# Binding the strands and helical face of a PAS domain protein

How does a small protein hold a surface that mixes polar backbone with greasy side chains? Exposed strand edges need hydrogen-bond partners in register, while the nonpolar groups beside them need to be covered. That is the problem posed by our target, a PAS domain-containing protein from Parvibaculum sp.

Here is the target: MEPTDELIVEAKATKAQLVDLSELSDPVTQYMLRYWMDKKGDRRMPSPDDMNFADFARHSSRITLIGVEHDPQRFTVRLAGEEVIASLGFNPRGRDVLSFNEKLPGLGTLLQGFYAWLLSERRPAAVKGTQDMLDKSYKSYEAVYLPLSNDGERVDRFMDVTVTYLKTLNHRRQSAALRPIGPSVEN

And here is our starting minibinder, 64 residues long: MKYRVKLYMVEDDPKGIWVEVLEDQGVMTKYDKETGTHTVYVFSLEGTVRITVSKDGIKVEELS

Folding the sequences together gives this model.
């Protein structure tokens, strides 16, 4: 019996899961988190100026730098490494994240909501998942999102570090059995 | 805000939760293994809905 690639047809199936920071397993995300922690010292967050490019240049292909604007709230891609561009399938530089909906329906809405949530947290977050929204369900990823602040209170930037992995191709198998949880939740 | 969310447990995976949402909405989940609680964030252009699923039931909160 050979392993199978379980192609789950899930329109909007959950493929992004928040995990504890201790569940980061990749040396790149682990390094960048430790680097962020080291730079912040006793403050809540390091400043953008604390980020010395020479210290992490070898990882720059996996980094996205998000600019945060307030009133109105907007998240704009300031920098994106080559592996990020390859995963997206388009160059995101200069775009606000909501505009990603024009390229990949639903992705912009997800990112806008996620960054807004993360903005209120003012602490790192880790995510594991698959790239369903990028039409690449054969890939999985691990990411850490690192806030940066000039004044220690308001987030000015996010430094995102994403590592992607190819899944092993397997035969198709039946979808997992699903059990409904209560009635639909709606408004 | 408009939303319609259908939730499903994955039968052989206690941390597995399937979520169906409207086409232009985003979903992120979190599982707390200590309490067995699933938290589901449904992001829309108009706001966010947080749905908590635990042994005590389903709780729905509209966030602004």
């Amino acid at each position: 019996m050979e392993p199978t690639d379980e192609l789950i047809v899930e329109a909007k199936a959950t493929k992004a899961q928040l995990v504890d920071l201790s569940e980061l397993s990749d040396p790149v995300t682990q390094y960048m988190l430790r680097y962020w922690m080291d730079k912040k010292g006793d403050r809540r967050m390091p400043s953008p100026d604390d980020m010395n490019f020479a210290d992490f240049a070898r990882h720059s292909s996996r980094i996205t730098l998000i600019g945060v604007e307030h009133d109105p709230q907007r998240f704009t891609v300031r920098l994106a490494g080559e592996e990020v561009i390859a995963s997206l399938g388009f160059n995101p530089r200069g775009r606000d994240v909501l505009s990603f909906n024009e390229k990949l329906p639903g992705l912009g809405t997800l990112l806008q909501g996620f960054y807004a949530w993360l903005l209120s947290e003012r602490r790192p977050a880790a995510v594991k998942g698959t790239q369903d929204m990028l039409d690449k369900s054969y890939k999985s990823y691990e990411a850490v999102y690192l806030p940066l602040s000039n004044d220690g209170e308001r987030v000015d930037r996010f430094m995102d570090v994403t590592v992607t992995y190819l899944k092993t191709l397997n035969h198709r198998r039946q979808s997992a059995a699903l059990r409904p949880i209560g009635p639909s939740v709606e408004n | 805000m408009k939303y319609r969310v259908k939730l499903y447990m994955v039968e052989d995976d206690p941390k597995g939760i399937w979520v169906e949402v409207l086409e232009d909405q985003g979903v992120m989940t979190k599982y707390d293994k200590e309490t067995g609680t699933h938290t589901v964030y449904v992001f829309s252009l108009e706001g966010t809905v947080r749905i908590t699923v635990s042994k005590d039931g389903i709780k729905v909160e509209e966030l602004s």

All structures and outcomes here are predictions, and none has been checked by experiment. Each trial makes one replacement in the baseline, the best design up to that point.

## Along the target's C-terminal stretch

We begin with I58L, in the binder's sixth strand, which scores level with the baseline. Isoleucine rests against target I181, whereas leucine meets target V185. One nonpolar contact seems to stand in for another, and we keep isoleucine.

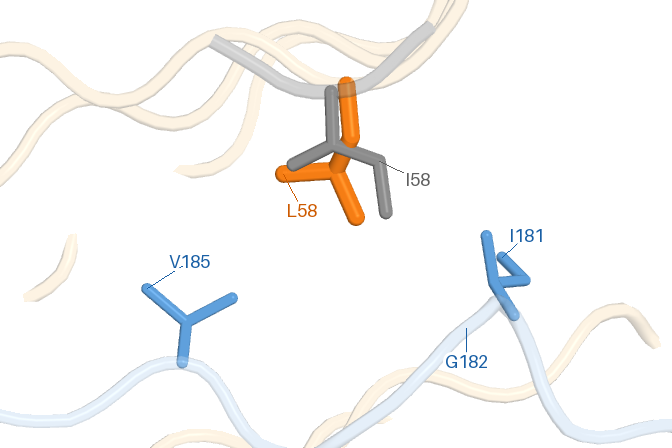
I58L, with the old side chain in gray, the new one in orange, and target I181, G182 and V185 in blue. The close-ups each come from a single predicted structure, whose polar contacts are dashed; the description keeps to bonds found in a majority of the models.

Trial 2 makes V10L in the first strand, and the predicted effect is neutral. Both side chains lie against target L178. The extra carbon brings no new partner, and contacts with target A13 and T14 lapse elsewhere. Valine stays.

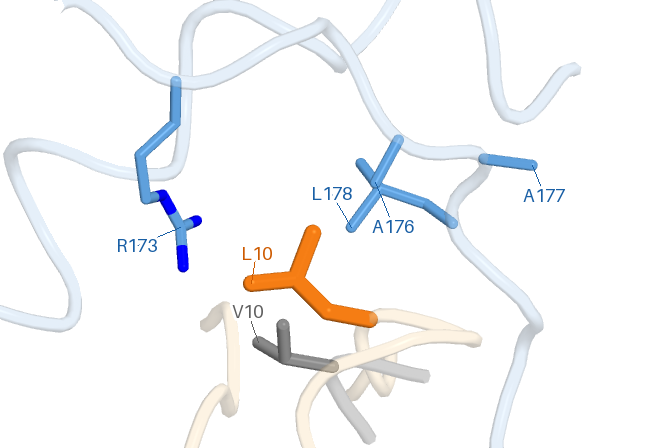
V10L beside target R173, A176, A177 and L178.

At the binder's N-terminus, M1E is expected to make little difference. Methionine's backbone hydrogen bond to target N187 goes, and glutamate sits near the like charge of target E186. But binder K2 now pairs its backbone with N187, which may compensate. The baseline stands.

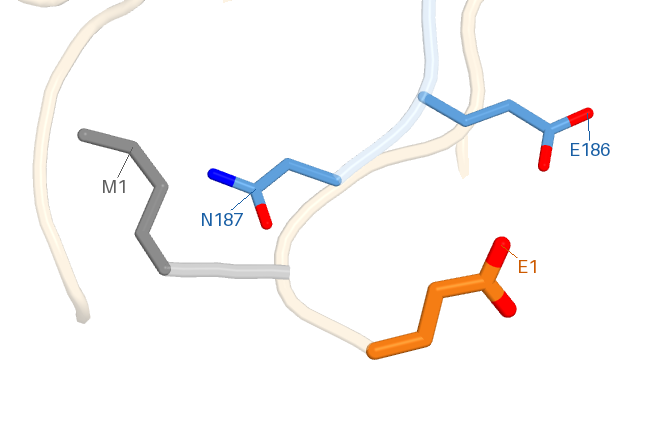
M1E near target E186 and N187, with the old binder overlaid on the new pose.

## Around the target's N-terminal strands and helical face

Trial 4, I17Y in the second strand, scores about the same as the baseline. Isoleucine touches target I181, while the larger tyrosine reaches target T14. Binder I58 also picks up target P183 and V185, with no net benefit, so we leave this replacement behind.

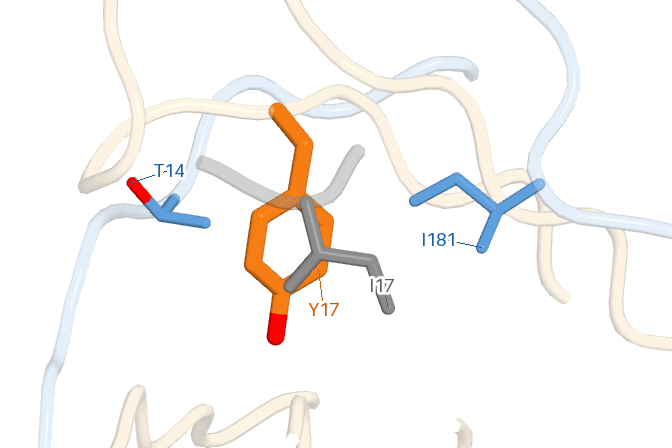
I17Y with target T14 and I181.

Next door, W18E is expected to help. Tryptophan covers target A13 and L178. Glutamate keeps the L178 contact and forms a salt bridge with target K15, although binder T29 loses touch with target T14. With a lysine so close, a complementary charge probably suits this spot better than a large ring. W18E joins the baseline.

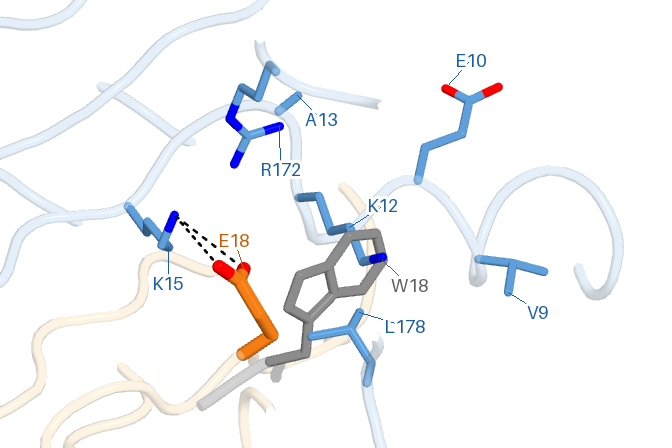
W18E among target residues including K12, A13, K15 and L178.

Trial 6 makes Y41E in the fourth strand, and the predicted effect is strongly negative. Tyrosine lies against W117 on a target helix, whereas the glutamate variant cannot be placed reliably on the target. A plausible reading is that a charge is a poor substitute for an aromatic ring here. We retain tyrosine.

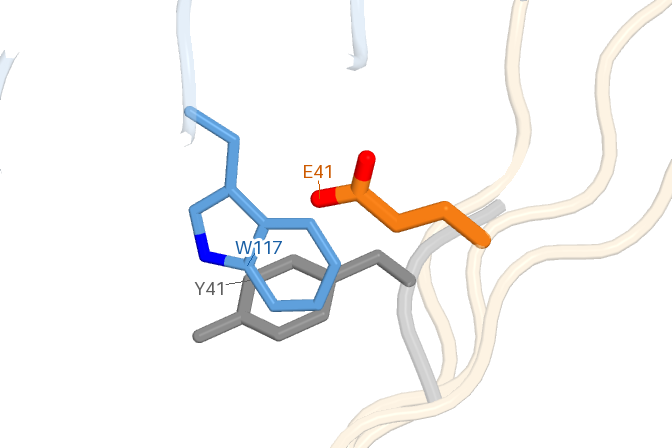
Y41E and target W117.

In the third strand, V27A scores on a par with the baseline. Valine's backbone pairs with that of target A16, while alanine only grazes target T14, A16 and L110. The missing hydrogen bond has no evident cost, but the replacement is not adopted in this trial.

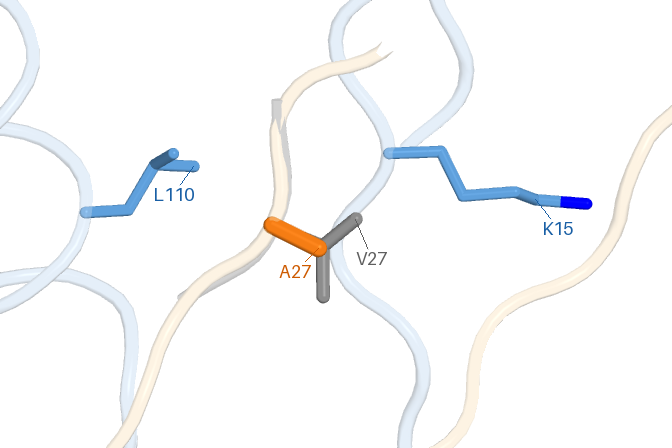
V27A with target K15 and L110.

Trial 8, S44T in the fourth strand, scores above the baseline. Serine and threonine both merely brush target T109, so the contacts do not explain the gain. Threonine's branched side chain generally favors strands and might steady the binder's sheet. We carry S44T forward with W18E.

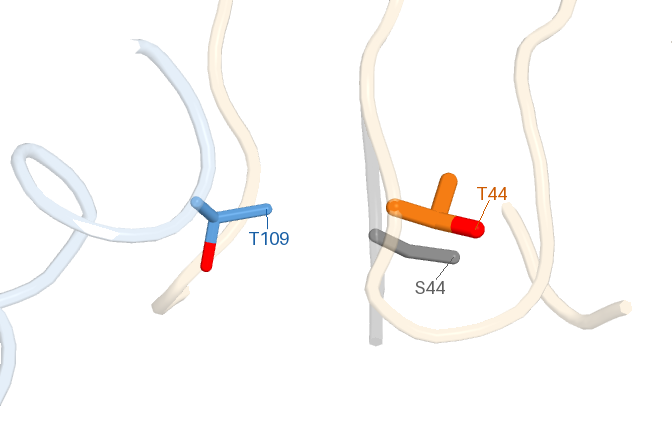
S44T next to target T109.

## The strand edges and nearby loops

Now take Y3V, in the first strand, which is expected to hurt. Tyrosine lies across target V185, E186 and N187, and pairs its backbone with N187. Valine retains only E186, and binder I17 and I58 both lose target I181. The short side chain apparently cannot support the same arrangement, so we set it aside.

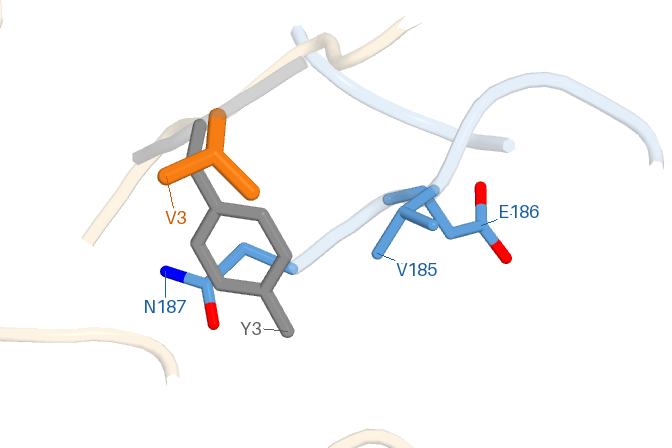
Y3V alongside target V185, E186 and N187.

For T29W, in the third strand, the predicted effect is negative. Both residues make backbone hydrogen bonds to target A16 and L18, and tryptophan adds a contact with target Q17. Nothing in those contacts accounts for the decline, though the bulky ring may be awkward to accommodate. Threonine remains.

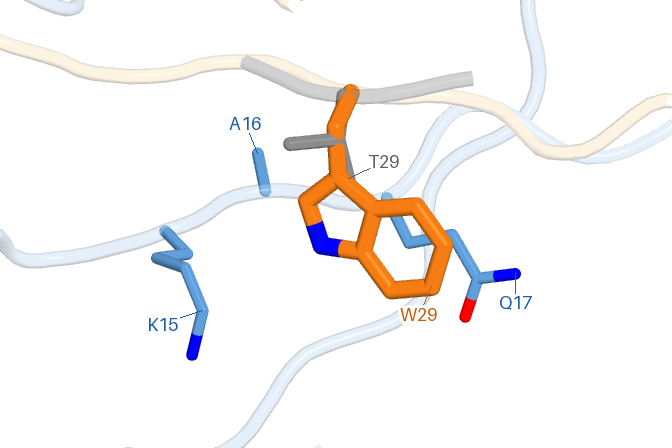
T29W with target K15, A16 and Q17.

Trial 11 makes D24Q in a binder loop, and no appreciable change is predicted. The backbone hydrogen bond to target T109 survives, and glutamine also reaches target P105. Perhaps the backbone matters more here than the side chain's charge. We stay with aspartate.

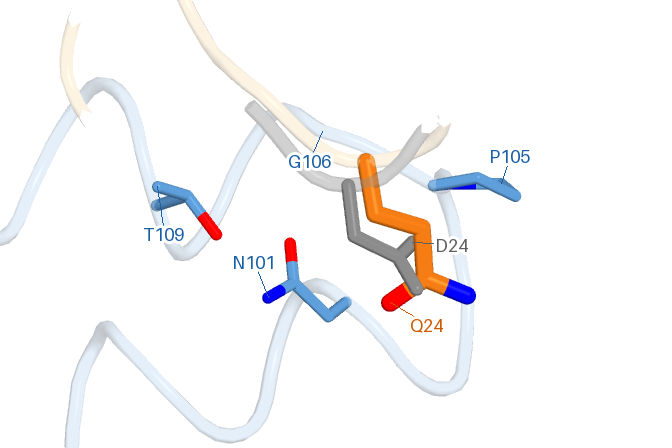
D24Q near target N101, P105, G106 and T109.

L22I, in the second strand, scores far below the baseline. Leucine only skims target A11, and isoleucine only skims target S184, but binder D24 loses its backbone hydrogen bond to target T109. Moving the branch point closer to the backbone may disturb the loop that follows. We keep leucine.

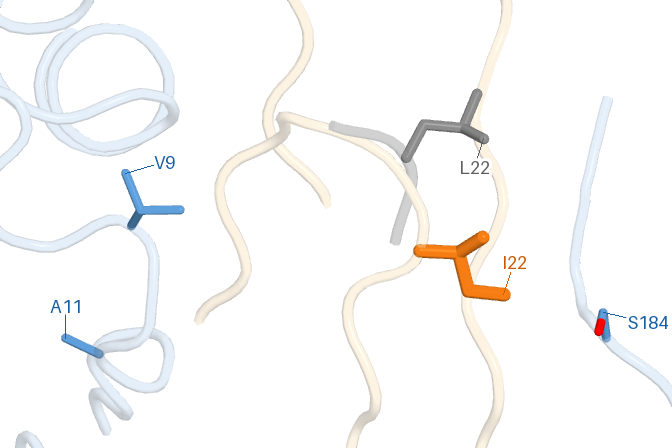
L22I with target V9, A11 and S184.

## At the target's C-terminal tip

Trial 13 makes Y3K in the first strand, and it is expected to hurt badly. Where tyrosine spans target V185 to N187, the lysine variant yields no dependable bound arrangement. We might imagine lysine pairing with target E186, but a flexible, charged chain seems unable to reproduce tyrosine's fit. The baseline is unchanged.

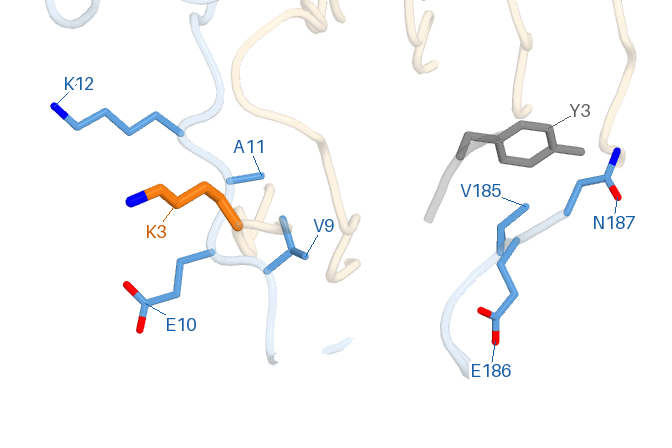
Y3K overlaid on the earlier design's pose, with target V9 to K12 and V185 to N187.

One position along, R4P scores below the baseline. Arginine lies against target E186 and forms a salt bridge with it, while proline holds no lasting contact. The binder shifts, and its Y3 loses target V185, E186 and the backbone bond to N187. Proline lacks both the charge and a backbone NH, and probably distorts the strand. Arginine stays.

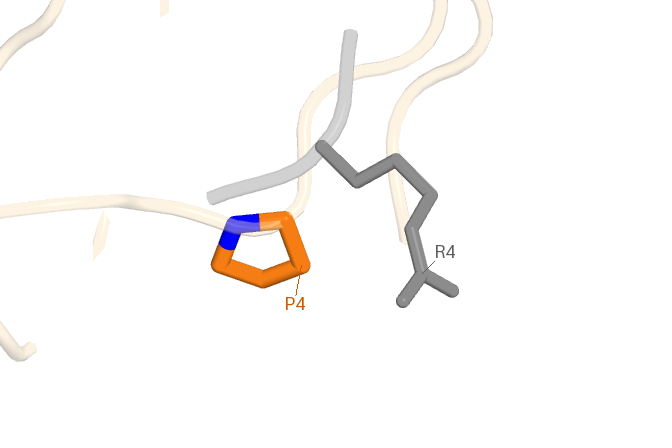
R4P with the old binder overlaid on the new pose and no target residue close enough to draw.

With E62H, in the sixth strand, the predicted effect is neutral. Glutamate hydrogen-bonds to target N187, and histidine rests against that same residue. The exchange looks roughly even, and we retain glutamate.

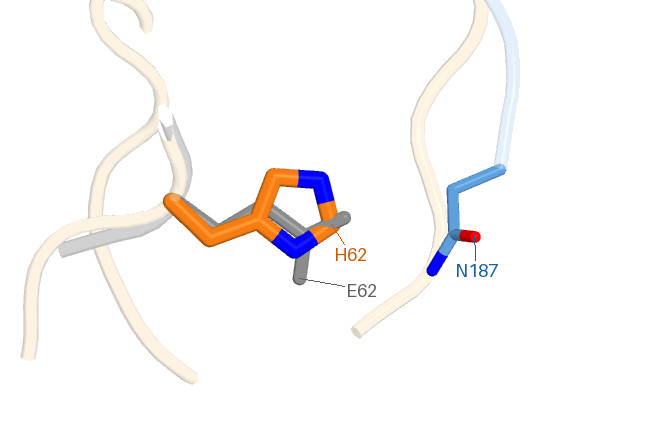
E62H beside target N187.

## The binder's third and first strands

Trial 16 makes V27A in the third strand, now with S44T present, and the predicted effect is positive. Valine lightly touches target T14, A16 and L110, and alanine just the last two. Meanwhile, binder M28 gains contacts with target A16 and V127, so the smaller residue may let its neighbor settle in. Since V27A is neutral in trial 7, the benefit may depend on the surrounding sequence or on small differences in the modelled pose. It enters the baseline.

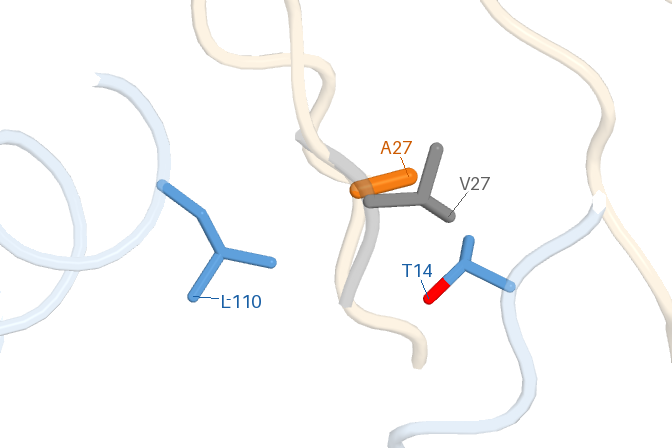
V27A with target T14 and L110.

Y3F, in the first strand, scores far below the baseline. Tyrosine's contacts with target V185, E186 and N187 disappear, phenylalanine finds no stable partner, and the binder moves. Only a hydroxyl has been removed. Valine and lysine lack it too, which suggests that ring and hydroxyl are needed together, although the contacts reveal no hydrogen bond from that hydroxyl to the target. We keep tyrosine.

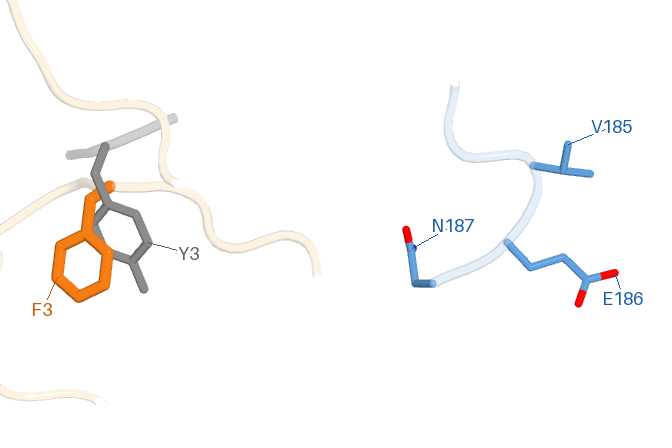
Y3F with target V185, E186 and N187.

## The interface as a whole

The best design in the series combines W18E, S44T and V27A. It scores far above the start, and its interface is predicted with confidence.

Its sequence is: MKYRVKLYMVEDDPKGIEVEVLEDQGAMTKYDKETGTHTVYVFTLEGTVRITVSKDGIKVEELS

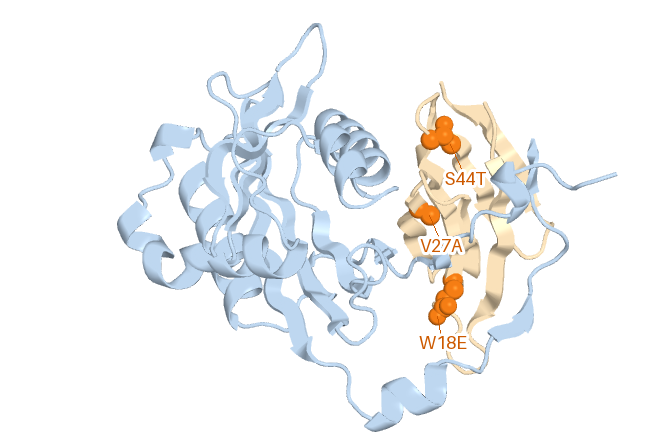
The whole final complex, with the target in pale blue, the binder in pale orange, and side chains that differ from the start as orange spheres.

So what does this target want? The predictions favor backbone pairing along two edges. Binder Y3, V5, L7, M9 and E11 pair with the target stretch from A177 to N187, and binder T29 pairs with target A16 and L18. Nonpolar side chains complete the surface: binder M28 meets target A16, L18, F114 and V127, and binder F43 covers the helix around target L110 and F114, though neither is varied here.

Among the positions tried, the predictions favor tyrosine at 3, arginine at 4 beside target E186, and glutamate at 18 facing target K15. They also prefer threonine at 44 and, in its presence, a small alanine at 27. Binder positions 1, 10, 17, 24, 58 and 62 each tolerate the one alternative tested.

They disfavor valine, lysine or even phenylalanine at binder position 3, proline at 4, isoleucine for leucine at 22, and tryptophan at 29. They also favor an aromatic ring over an acid at 41, even though that tyrosine's contact with target W117 is absent from the final model.